# Substitutions in a minibinder against a DUF6848 protein

The target is a DUF6848 domain-containing protein from Desulfovibrionaceae.

Target sequence: MPEETMNRTDSRKFVKFSHTFADPWAGESADDAKDVTLTYRFAKPTKTQIQRLQDKAGKNPGQASRNLVLDVVHPEDKQALLDAMEEYPGLSTTFATAIIKGVGISADLGN

Starting binder sequence: SLTEKRRKEFLDFLDDVEKDISRYKNIPEEDRAFQQFVILLLKSKLKRSGTNPSERTRRIMISYLKNLMRFYEKYFGGVERFEYFMNILEQ

The predicted pose of the binder on its target:
Amino acid sequence: MPEETMNRTDSRKFVKFSHTFADPWAGESADDAKDVTLTYRFAKPTKTQIQRLQDKAGKNPGQASRNLVLDVVHPEDKQALLDAMEEYPGLSTTFATAIIKGVGISADLGN
Amino acid sequence: SLTEKRRKEFLDFLDDVEKDISRYKNIPEEDRAFQQFVILLLKSKLKRSGTNPSERTRRIMISYLKNLMRFYEKYFGGVERFEYFMNILEQ
């Protein structure tokens, strides 16, 4: 029964990202849609994670963005993000876009 | 090769595509988000001035442009500008 430390201390710094949108199903009428705000913590992607994103995004941008956000989401936020991505199919791409803009991908991380 | 002039033309073209995608209401939001993401990634490759892209980078850019072209043809038709830039990348 000795405790085996399965948790390797996650030393990554996590930063909150939020996205707000009008969801007709969050209100009582489609004409009176309610704003939904989703907030999750993400670490800065590694060079390898960005390269994998770039390699896959041409063929399957949805899976590429999903892989990225799940790789960098705070462990405590991961299940909530998974549940939200099931409810809102474009959500992973929305957060992946924000993360990539934050790392300055326009500066081209490779030739 | 991608001269600075051609990069600017390409970026302007992608701005036009992005505007079409943003304004057309009959695109499912998930699909719109995917294409806007692909445009972001392609723009990032184009903004690196003064450097000819490697063969690997050109293949990635071609993959992005092909994805955008298939999508654009579905909703708007008229893919001649996509083919023009594809040929430039294949040089």
């Amino acid at each position: 029964m000795p405790e085996e430390t399965m948790n390797r201390t996650d030393s990554r710094k996590f930063v909150k990202f939020s996205h707000t949108f009008a969801d007709p199903w969050a209100g009582e009428s489609a004409d009176d849609a309610k704003d939904v705000t989703l907030t999750y913590r993400f670490a800065k992607p590694t060079k390898t994670q960005i390269q994998r994103l770039q390699d896959k995004a041409g063929k399957n941008p949805g899976q590429a963005s999903r892989n990225l956000v799940l790789d960098v989401v705070h462990p405590e936020d991961k299940q909530a993000l998974l549940d939200a991505m099931e409810e809102y199919p474009g959500l992973s791409t929305t957060f992946a876009t924000a993360i990539i803009k934050g790392v300055g991908i326009s500066a081209d991380l490779g030739n | 090769s991608l001269t600075e002039k051609r990069r600017k033309e390409f970026l302007d073209f992608l701005d036009d595509v992005e505007k079409d995608i943003s304004r057309y209401k009959n695109i499912p939001e998930e699909d719109r988000a995917f294409q806007q993401f692909v445009i972001l990634l392609l723009k990032s490759k184009l903004k690196r001035s003064g450097t000819n892209p490697s063969e690997r980078t050109r293949r990635i850019m071609i993959s992005y442009l092909k994805n955008l072209m298939r999508f654009y043809e579905k909703y708007f038709g008229g893919v001649e500008r996509f083919e023009y830039f594809m040929n430039i990348l294949e040089q």

All structures and effects on binding described here are computed predictions, and none was measured in a laboratory.

(1) The first mutant carries Q36L in binder helix 2, where Gln36 has no consistent contact with the target. It is a much better predicted binder than the start and becomes the working design. Leu36 makes no regular contact either, but binder Lys45 and Arg48 gain hydrogen bonds to the backbone of target Gly110 and Ala107, respectively. The effect is presumably indirect: leucine favors helices and may steady this one against the target's C-terminal tail.

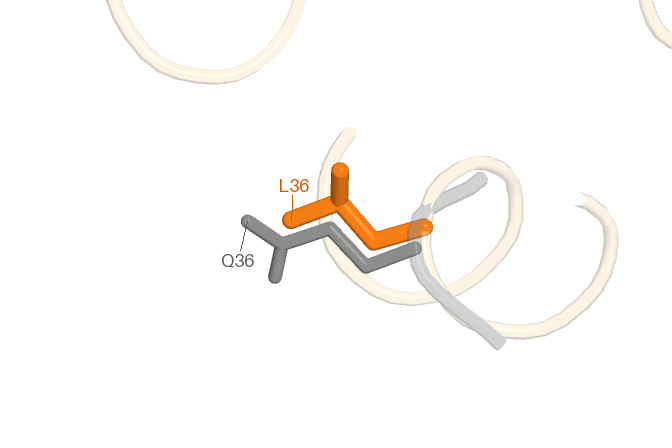
Q36L is shown with the old side chain in gray and the new in orange, while target residues, otherwise blue, are too distant to be drawn. Throughout, dashed lines are the polar contacts of just the one model drawn; some don't hold up in repeat predictions, and the text doesn't count them.

(2) Next come E30Y, S44M and R48M in helix 2, with S63Q in helix 3. Binder Glu30 rests on target Pro89, Ser44 on target Leu109, and Ser63 grazes target Gly58 and Lys59. Binder Arg48 lies along the target's tail, hydrogen bonding to the backbone of Ser106 and Ala107. The mutant is expected to be a far weaker binder and is dropped. It cannot be placed reliably on the target. Methionine cannot reproduce arginine's hydrogen bonds, but any of the substitutions could be responsible.

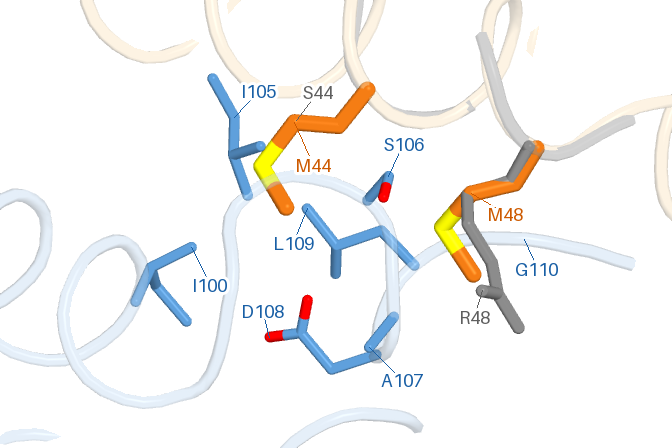
R48M and S44M are overlaid on the working design's pose, beside target Ile100 and Ile105 through Gly110.

(3) This mutant combines F34T, L40H, R48Y and R56H. In binder helix 2, Phe34 covers target Pro61, Gly62 and Thr93, Leu40 meets target Thr97, and Arg48 holds the tail; in helix 3, Arg56 forms a salt bridge with target Asp55. The result is a poorer predicted binder and is not kept. Thr34 retains only Pro61, His40 shifts to target Lys101, Tyr48 lies against target Ile105 and Asp108, and His56 hydrogen bonds to Asp55. Binder positions 45 and 48 both lose their hydrogen bonds to the tail backbone, which may account for part of the cost.

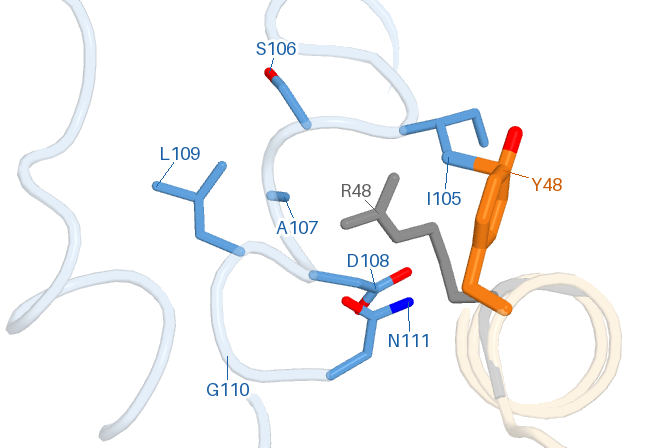
R48Y is shown with target residues Ile105 through Asn111.

(4) D15S changes a helix 1 residue with no regular target contact, while I60L changes a helix 3 residue that just brushes target Gln54 and Asp55. The pair gives a better predicted binder, and both substitutions are carried forward. Ser15 stays out of the interface, whereas Leu60 settles against Gln54. Moving the side-chain branch away from the backbone may suit both the helix and this contact, although D15S could contribute too.

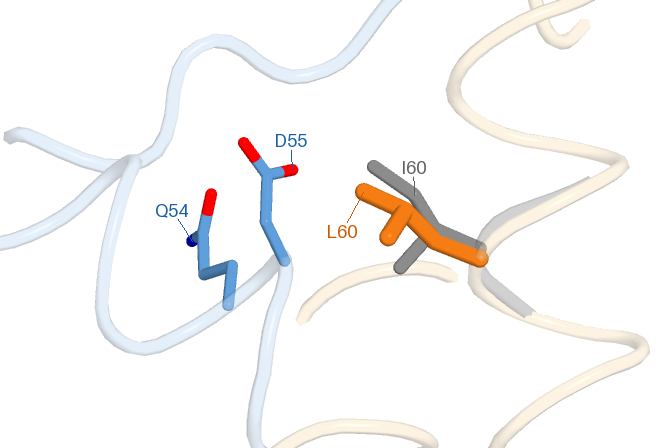
I60L is shown with target Gln54 and Asp55.

(5) F37L, L40N, R48W and S49L all fall in helix 2. Binder Phe37 sits among target Leu53, Ser65, Thr93, Ala96 and Ile100, with binder Leu40 nearby on Thr97. In the current working design, Arg48 contacts target Ile105 and Asp108, and Ser49 skims target Asn111. This is a much poorer predicted binder and is set aside. No dependable bound arrangement emerges, so the cause is uncertain; the added bulk beside the target's tail is one candidate.

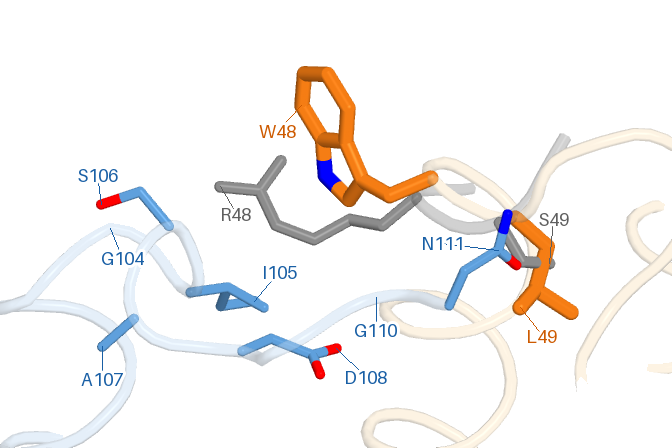
R48W and S49L are overlaid on the working design's pose, near target Gly104 through Asp108, Gly110 and Asn111.

(6) Here the substitutions are E30M, R48N, R56N and Y64K. They remove the binder side chains that meet target Pro89, the tail and Asp55, along with Tyr64 of helix 3, which lies over target Gln54, Ala57 and Gly58 and hydrogen bonds to the Gln54 backbone. Binding is expected to be far weaker, and the working design stands. The mutant's position on the target is unresolved, plausibly because several separate anchors are disturbed at once.

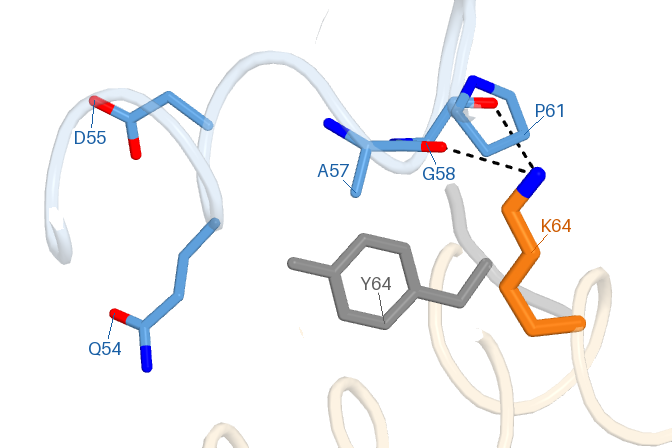
Y64K is shown with target Gln54, Asp55, Ala57, Gly58 and Pro61.

(7) D12S alters a helix 1 residue outside the interface, and F37L replaces the ring that reaches the target patch around Leu53, Ala96 and Ile100. Predicted binding is about the same, and neither is adopted. Leu37 keeps only target Thr93, and binder Leu60 loses target Gln54. However, binder Glu30, Ala33 and Leu40 pick up target Gly90, Thr93 and Ile100, respectively, so the neighbors seem to compensate for the smaller side chain.

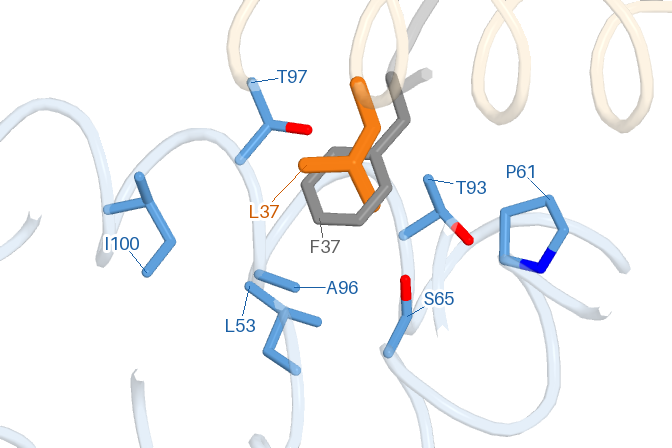
F37L is shown among target Leu53, Ser65, Thr93, Ala96 and Ile100.

(8) R56Y alone replaces the binder arginine that pairs with target Asp55. The mutant is expected to bind about as well as the working design, which keeps Arg56. Tyr56 hydrogen bonds to the same aspartate, suggesting that a neutral donor with enough reach can stand in for the positive charge.

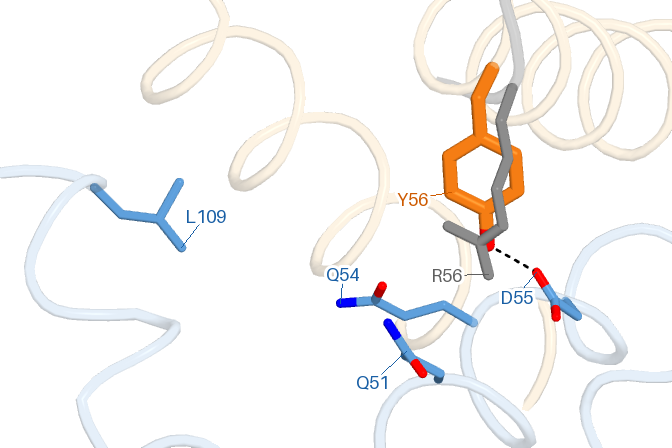
R56Y is shown with target Gln51, Gln54, Asp55 and Leu109.

(9) S63Q lengthens a helix 3 side chain that lightly touches target Gly58 and Lys59. It gives a much poorer predicted binder, so Ser63 stays. Gln63 makes only glancing contact with target Asp55 and Gly58. That hardly explains so large an effect, though a small residue may fit best where the two helices approach each other.

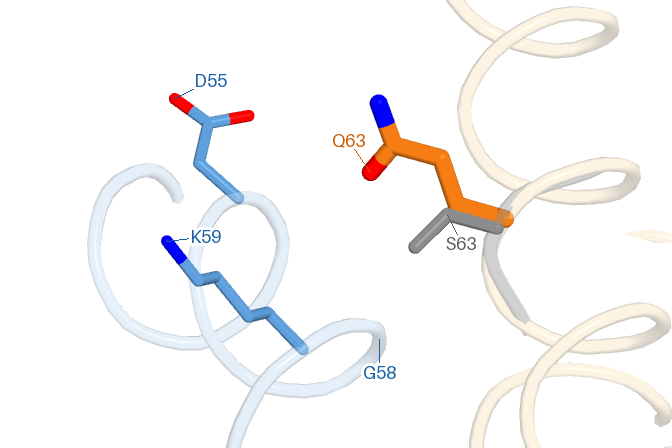
S63Q is shown with target Asp55, Gly58 and Lys59.

(10) K45G and R56H alter the binder's salt bridges, from Lys45 to target Asp108 and from Arg56 to target Asp55. The mutant is expected to be a far weaker binder and is discarded. Gly45 has no lasting target contact, and His56 scarcely reaches Asp55. Losing both charge pairs is a likely cause, and glycine may also loosen helix 2.

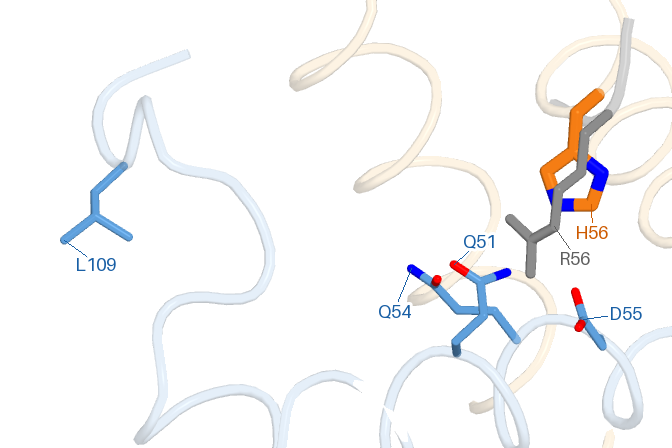
R56H is shown with target Gln51, Gln54, Asp55 and Leu109.

(11) S49E, P53V, L60F and S63E arrive together. Binder Ser49 and the loop residue Pro53 both graze target Asn111, Leu60 rests on target Gln54, and Ser63 borders target Gly58 and Lys59. The combination is a much poorer predicted binder and is not retained. With no trustworthy placement, its contacts cannot be read. Crowding along helix 3 or a reshaped loop could each be involved.

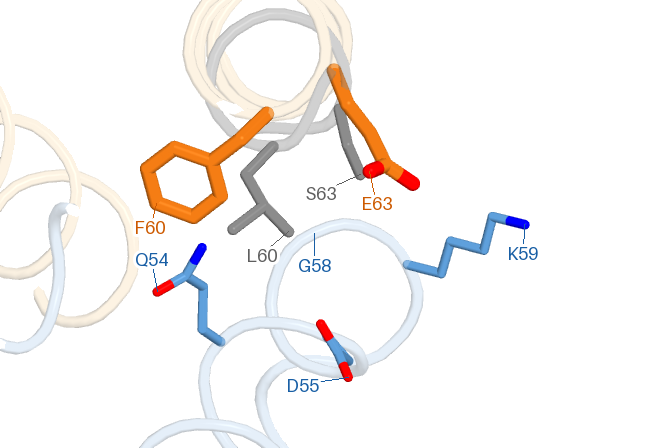
L60F and S63E are shown with target Gln54, Asp55, Gly58 and Lys59.

(12) N67V replaces a helix 3 asparagine that sits against target Gly58 and hydrogen bonds to its backbone. Expected binding is far weaker, so Asn67 remains. Val67 only skims target Ala57, Gly58 and Pro61, while helix 2 adjusts, with binder Phe37 trading target Ile100 for Thr97. Glycine leaves its backbone accessible to a polar partner, and valine's inability to supply that hydrogen bond probably explains much of the loss.

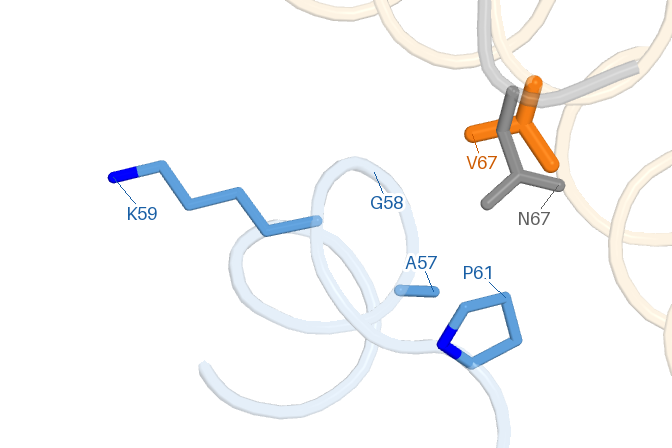
N67V is shown with target Ala57, Gly58, Lys59 and Pro61.

(13) This mutant carries F37L, R48P, S63D and Y64F. The original residues contact, in turn, the target's Leu53 patch, its tail, Gly58 and Lys59, and the surface around Gln54. It is a much poorer predicted binder and is dropped. Leu37 again keeps just target Thr93, Pro48 leaves the tail, and Phe64 preserves the ring contacts without the hydrogen bond. Asp63 gains a salt bridge to target Lys59, evidently not enough to rescue it. A proline within helix 2, the missing hydroxyl and the larger residue at 63 are all suspects.

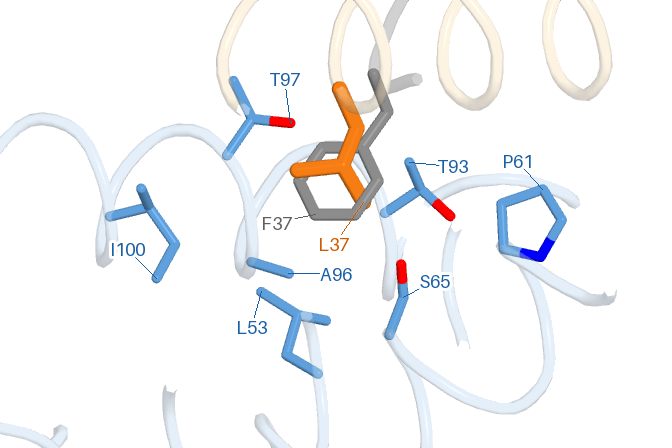
F37L is shown near target Leu53, Pro61, Thr93, Thr97 and Ile100.

(14) F37L now appears by itself, removing the ring that contacts target Leu53, Ser65, Thr93, Ala96 and Ile100. It is a comparable predicted binder, and the working design keeps Phe37. The contacts rearrange as in mutant 7, with Leu37 on target Thr93 and binder Leu40 taking over target Ile100. Despite the ring's broad footprint, a smaller hydrophobic side chain apparently suffices.

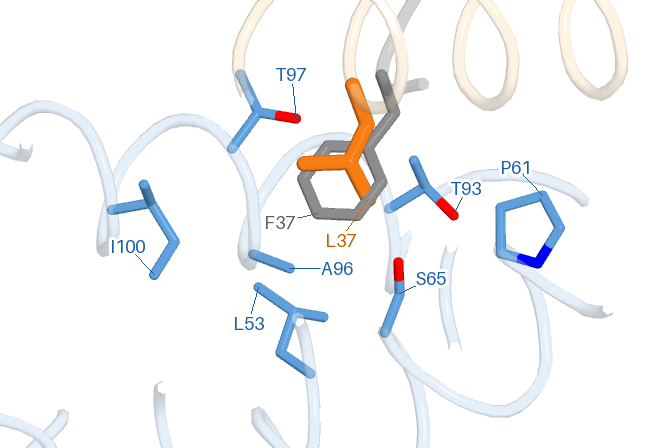
F37L is shown with target Leu53, Ser65, Thr93, Ala96 and Ile100.

(15) E30M exchanges the helix 2 glutamate resting on target Pro89 for an uncharged side chain of similar length. The mutant is expected to be a much weaker binder, and Glu30 is kept. Met30 still contacts Pro89, binder Arg48 gains target Gly110, and binder Thr57 gains a hydrogen bond to the backbone of target Asn111. These contacts do not explain the result; the carboxylate may matter in some less direct way.

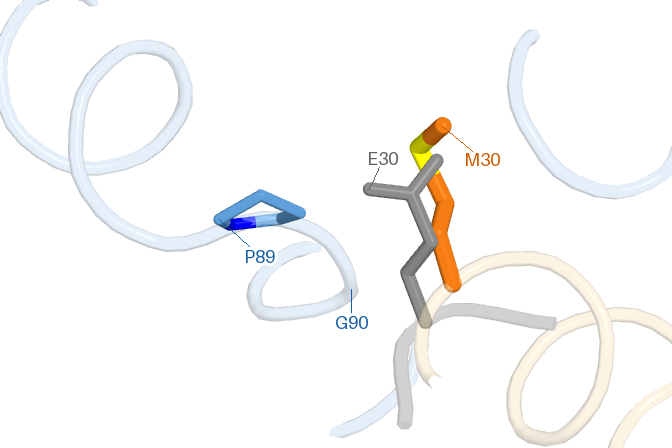
E30M is shown with target Pro89 and Gly90.

(16) K45E reverses the charge of the binder lysine paired with target Asp108. This makes a poorer predicted binder and is not adopted. Glu45 turns to hydrogen bond with target Gln54, as does binder Arg56. The acidic Asp108 probably repels glutamate, and the new bonds seem not to make up for the lost hold on the tail.

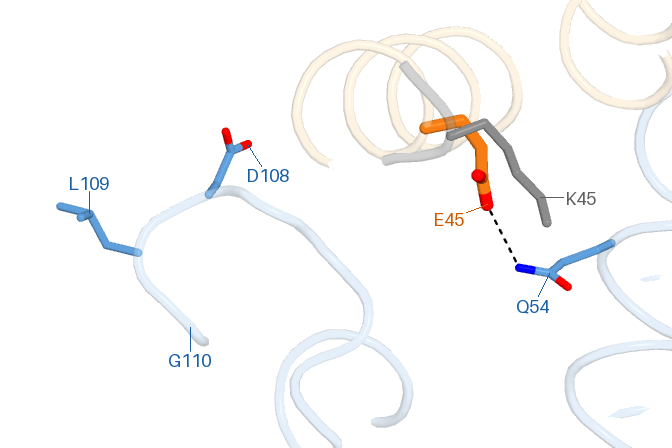
K45E is shown with target Gln54, Asp108, Leu109 and Gly110.

(17) F37N, L40S, S49Q and N67H span both interface helices. Binder Phe37 and Leu40 cover the target surface around Ala96 and Thr97, Ser49 brushes target Asn111, and Asn67 bonds to the backbone of target Gly58. Far weaker binding is expected, leaving the working design unchanged. The prediction finds no convincing way to seat this mutant. Making both 37 and 40 polar may strip helix 2 of its hydrophobic grip, although the other substitutions cannot be excluded.

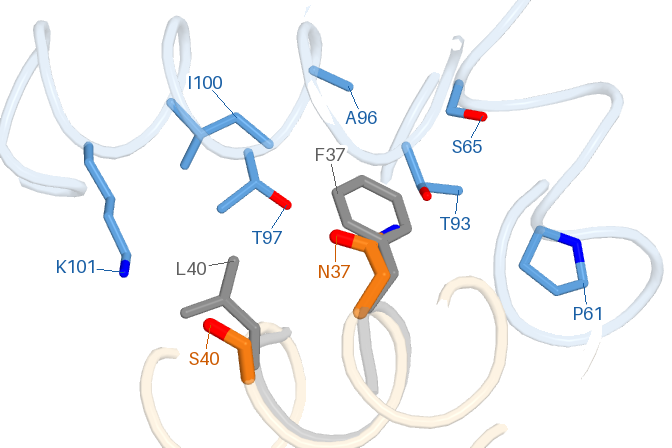
F37N and L40S are overlaid on the working design's pose, near target Thr93, Ala96, Thr97, Ile100 and Lys101.

(18) Y64N removes the binder ring lying across target Gln54, Ala57 and Gly58, together with its hydrogen bond to the target backbone. The mutant is a much poorer predicted binder, so Tyr64 stays. This substitution alone leaves the binding mode uncertain. Asparagine is probably too short to cover that shallow surface or reach the same backbone partner.

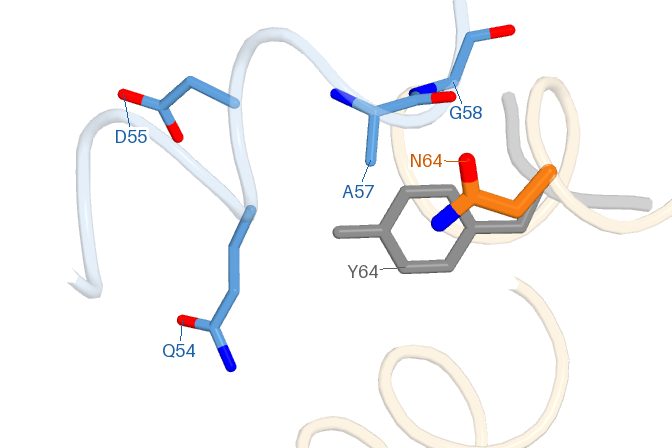
Y64N is shown with target Gln54, Asp55, Ala57 and Gly58.

(19) A33I, F34E and K47I in helix 2 are joined by Q91N at the binder's C-terminus. Ala33 just reaches target Gly90 and Thr93, Phe34 covers target Pro61, Gly62 and Thr93, and Lys47 and Gln91 make no regular target contact. The mutant is expected to be a stronger binder and becomes the working design. Ile33 rests against Thr93, Glu34 keeps the phenylalanine's partners, and Ile47 and Asn91 remain outside the interface. Binder Phe37 trades target Ser65 for Thr97, while binder Leu40 and Thr57 gain target Lys101 and Asn111, respectively. Fuller packing around Thr93 may help, but no single substitution can take the credit.

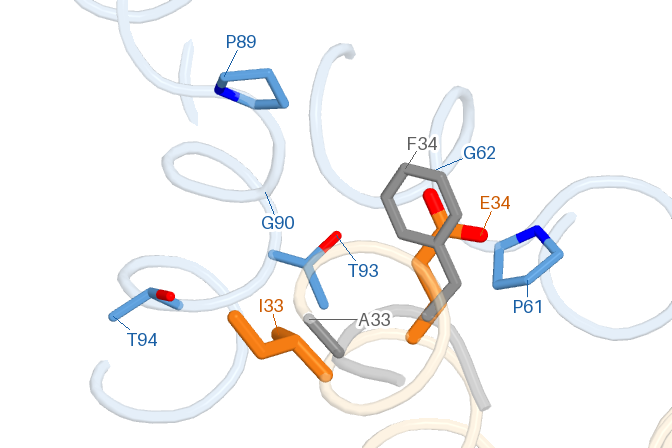
F34E and A33I are shown with target Pro61, Gly62, Pro89, Gly90, Thr93 and Thr94.

The best design overall is mutant 19, which carries D15S, A33I, F34E, Q36L, K47I, I60L and Q91N. It is a far better predicted binder than the start, and its interface is modelled with confidence.

Final binder sequence: SLTEKRRKEFLDFLSDVEKDISRYKNIPEEDRIEQLFVILLLKSKLIRSGTNPSERTRRLMISYLKNLMRFYEKYFGGVERFEYFMNILEN

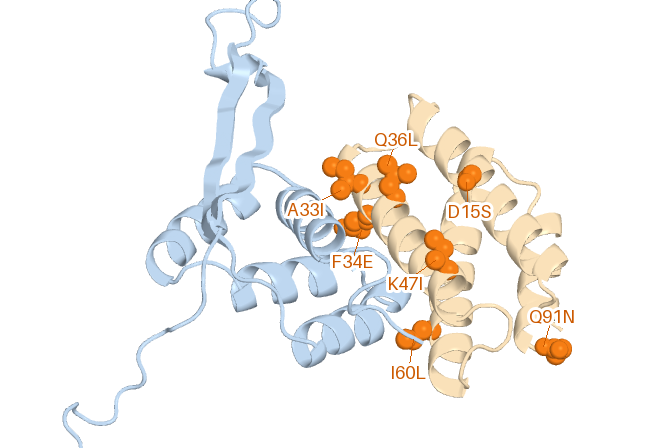
The final complex is shown with the target in pale blue, the binder in pale orange and the side chains that differ from the start as orange spheres.

The predictions favor a binder whose helix 3 closely follows the target from Gln54 to Gly58. The clearest preferences are tyrosine at binder position 64 and asparagine at 67, both hydrogen bonding to target backbone, with a small serine at 63. Leucine at 60 fits against target Gln54, and position 56 can serve target Asp55 with either arginine or tyrosine.

On helix 2, they favor hydrophobic side chains at 33, 37 and 40 against the target helix running from Thr93 to Lys101, with phenylalanine or leucine acceptable at 37. Position 34 can cover target Pro61, Gly62 and Thr93 without being aromatic. Glutamate at 30 and leucine at 36 are strongly preferred to methionine and glutamine, respectively, for reasons their own contacts do not reveal. The target's tail is held by binder Lys45 and Arg48, and its terminal Asn111 by hydrogen bonds from binder Asn52, Ser54 and Thr57.

The predictions argue against enlarging binder residue 63, shortening 64, removing the hydrogen bond at 67 or placing an acid at 45. Replacing Arg48 and making 37 or 40 polar also look unfavorable, although those substitutions appear only in combination with others.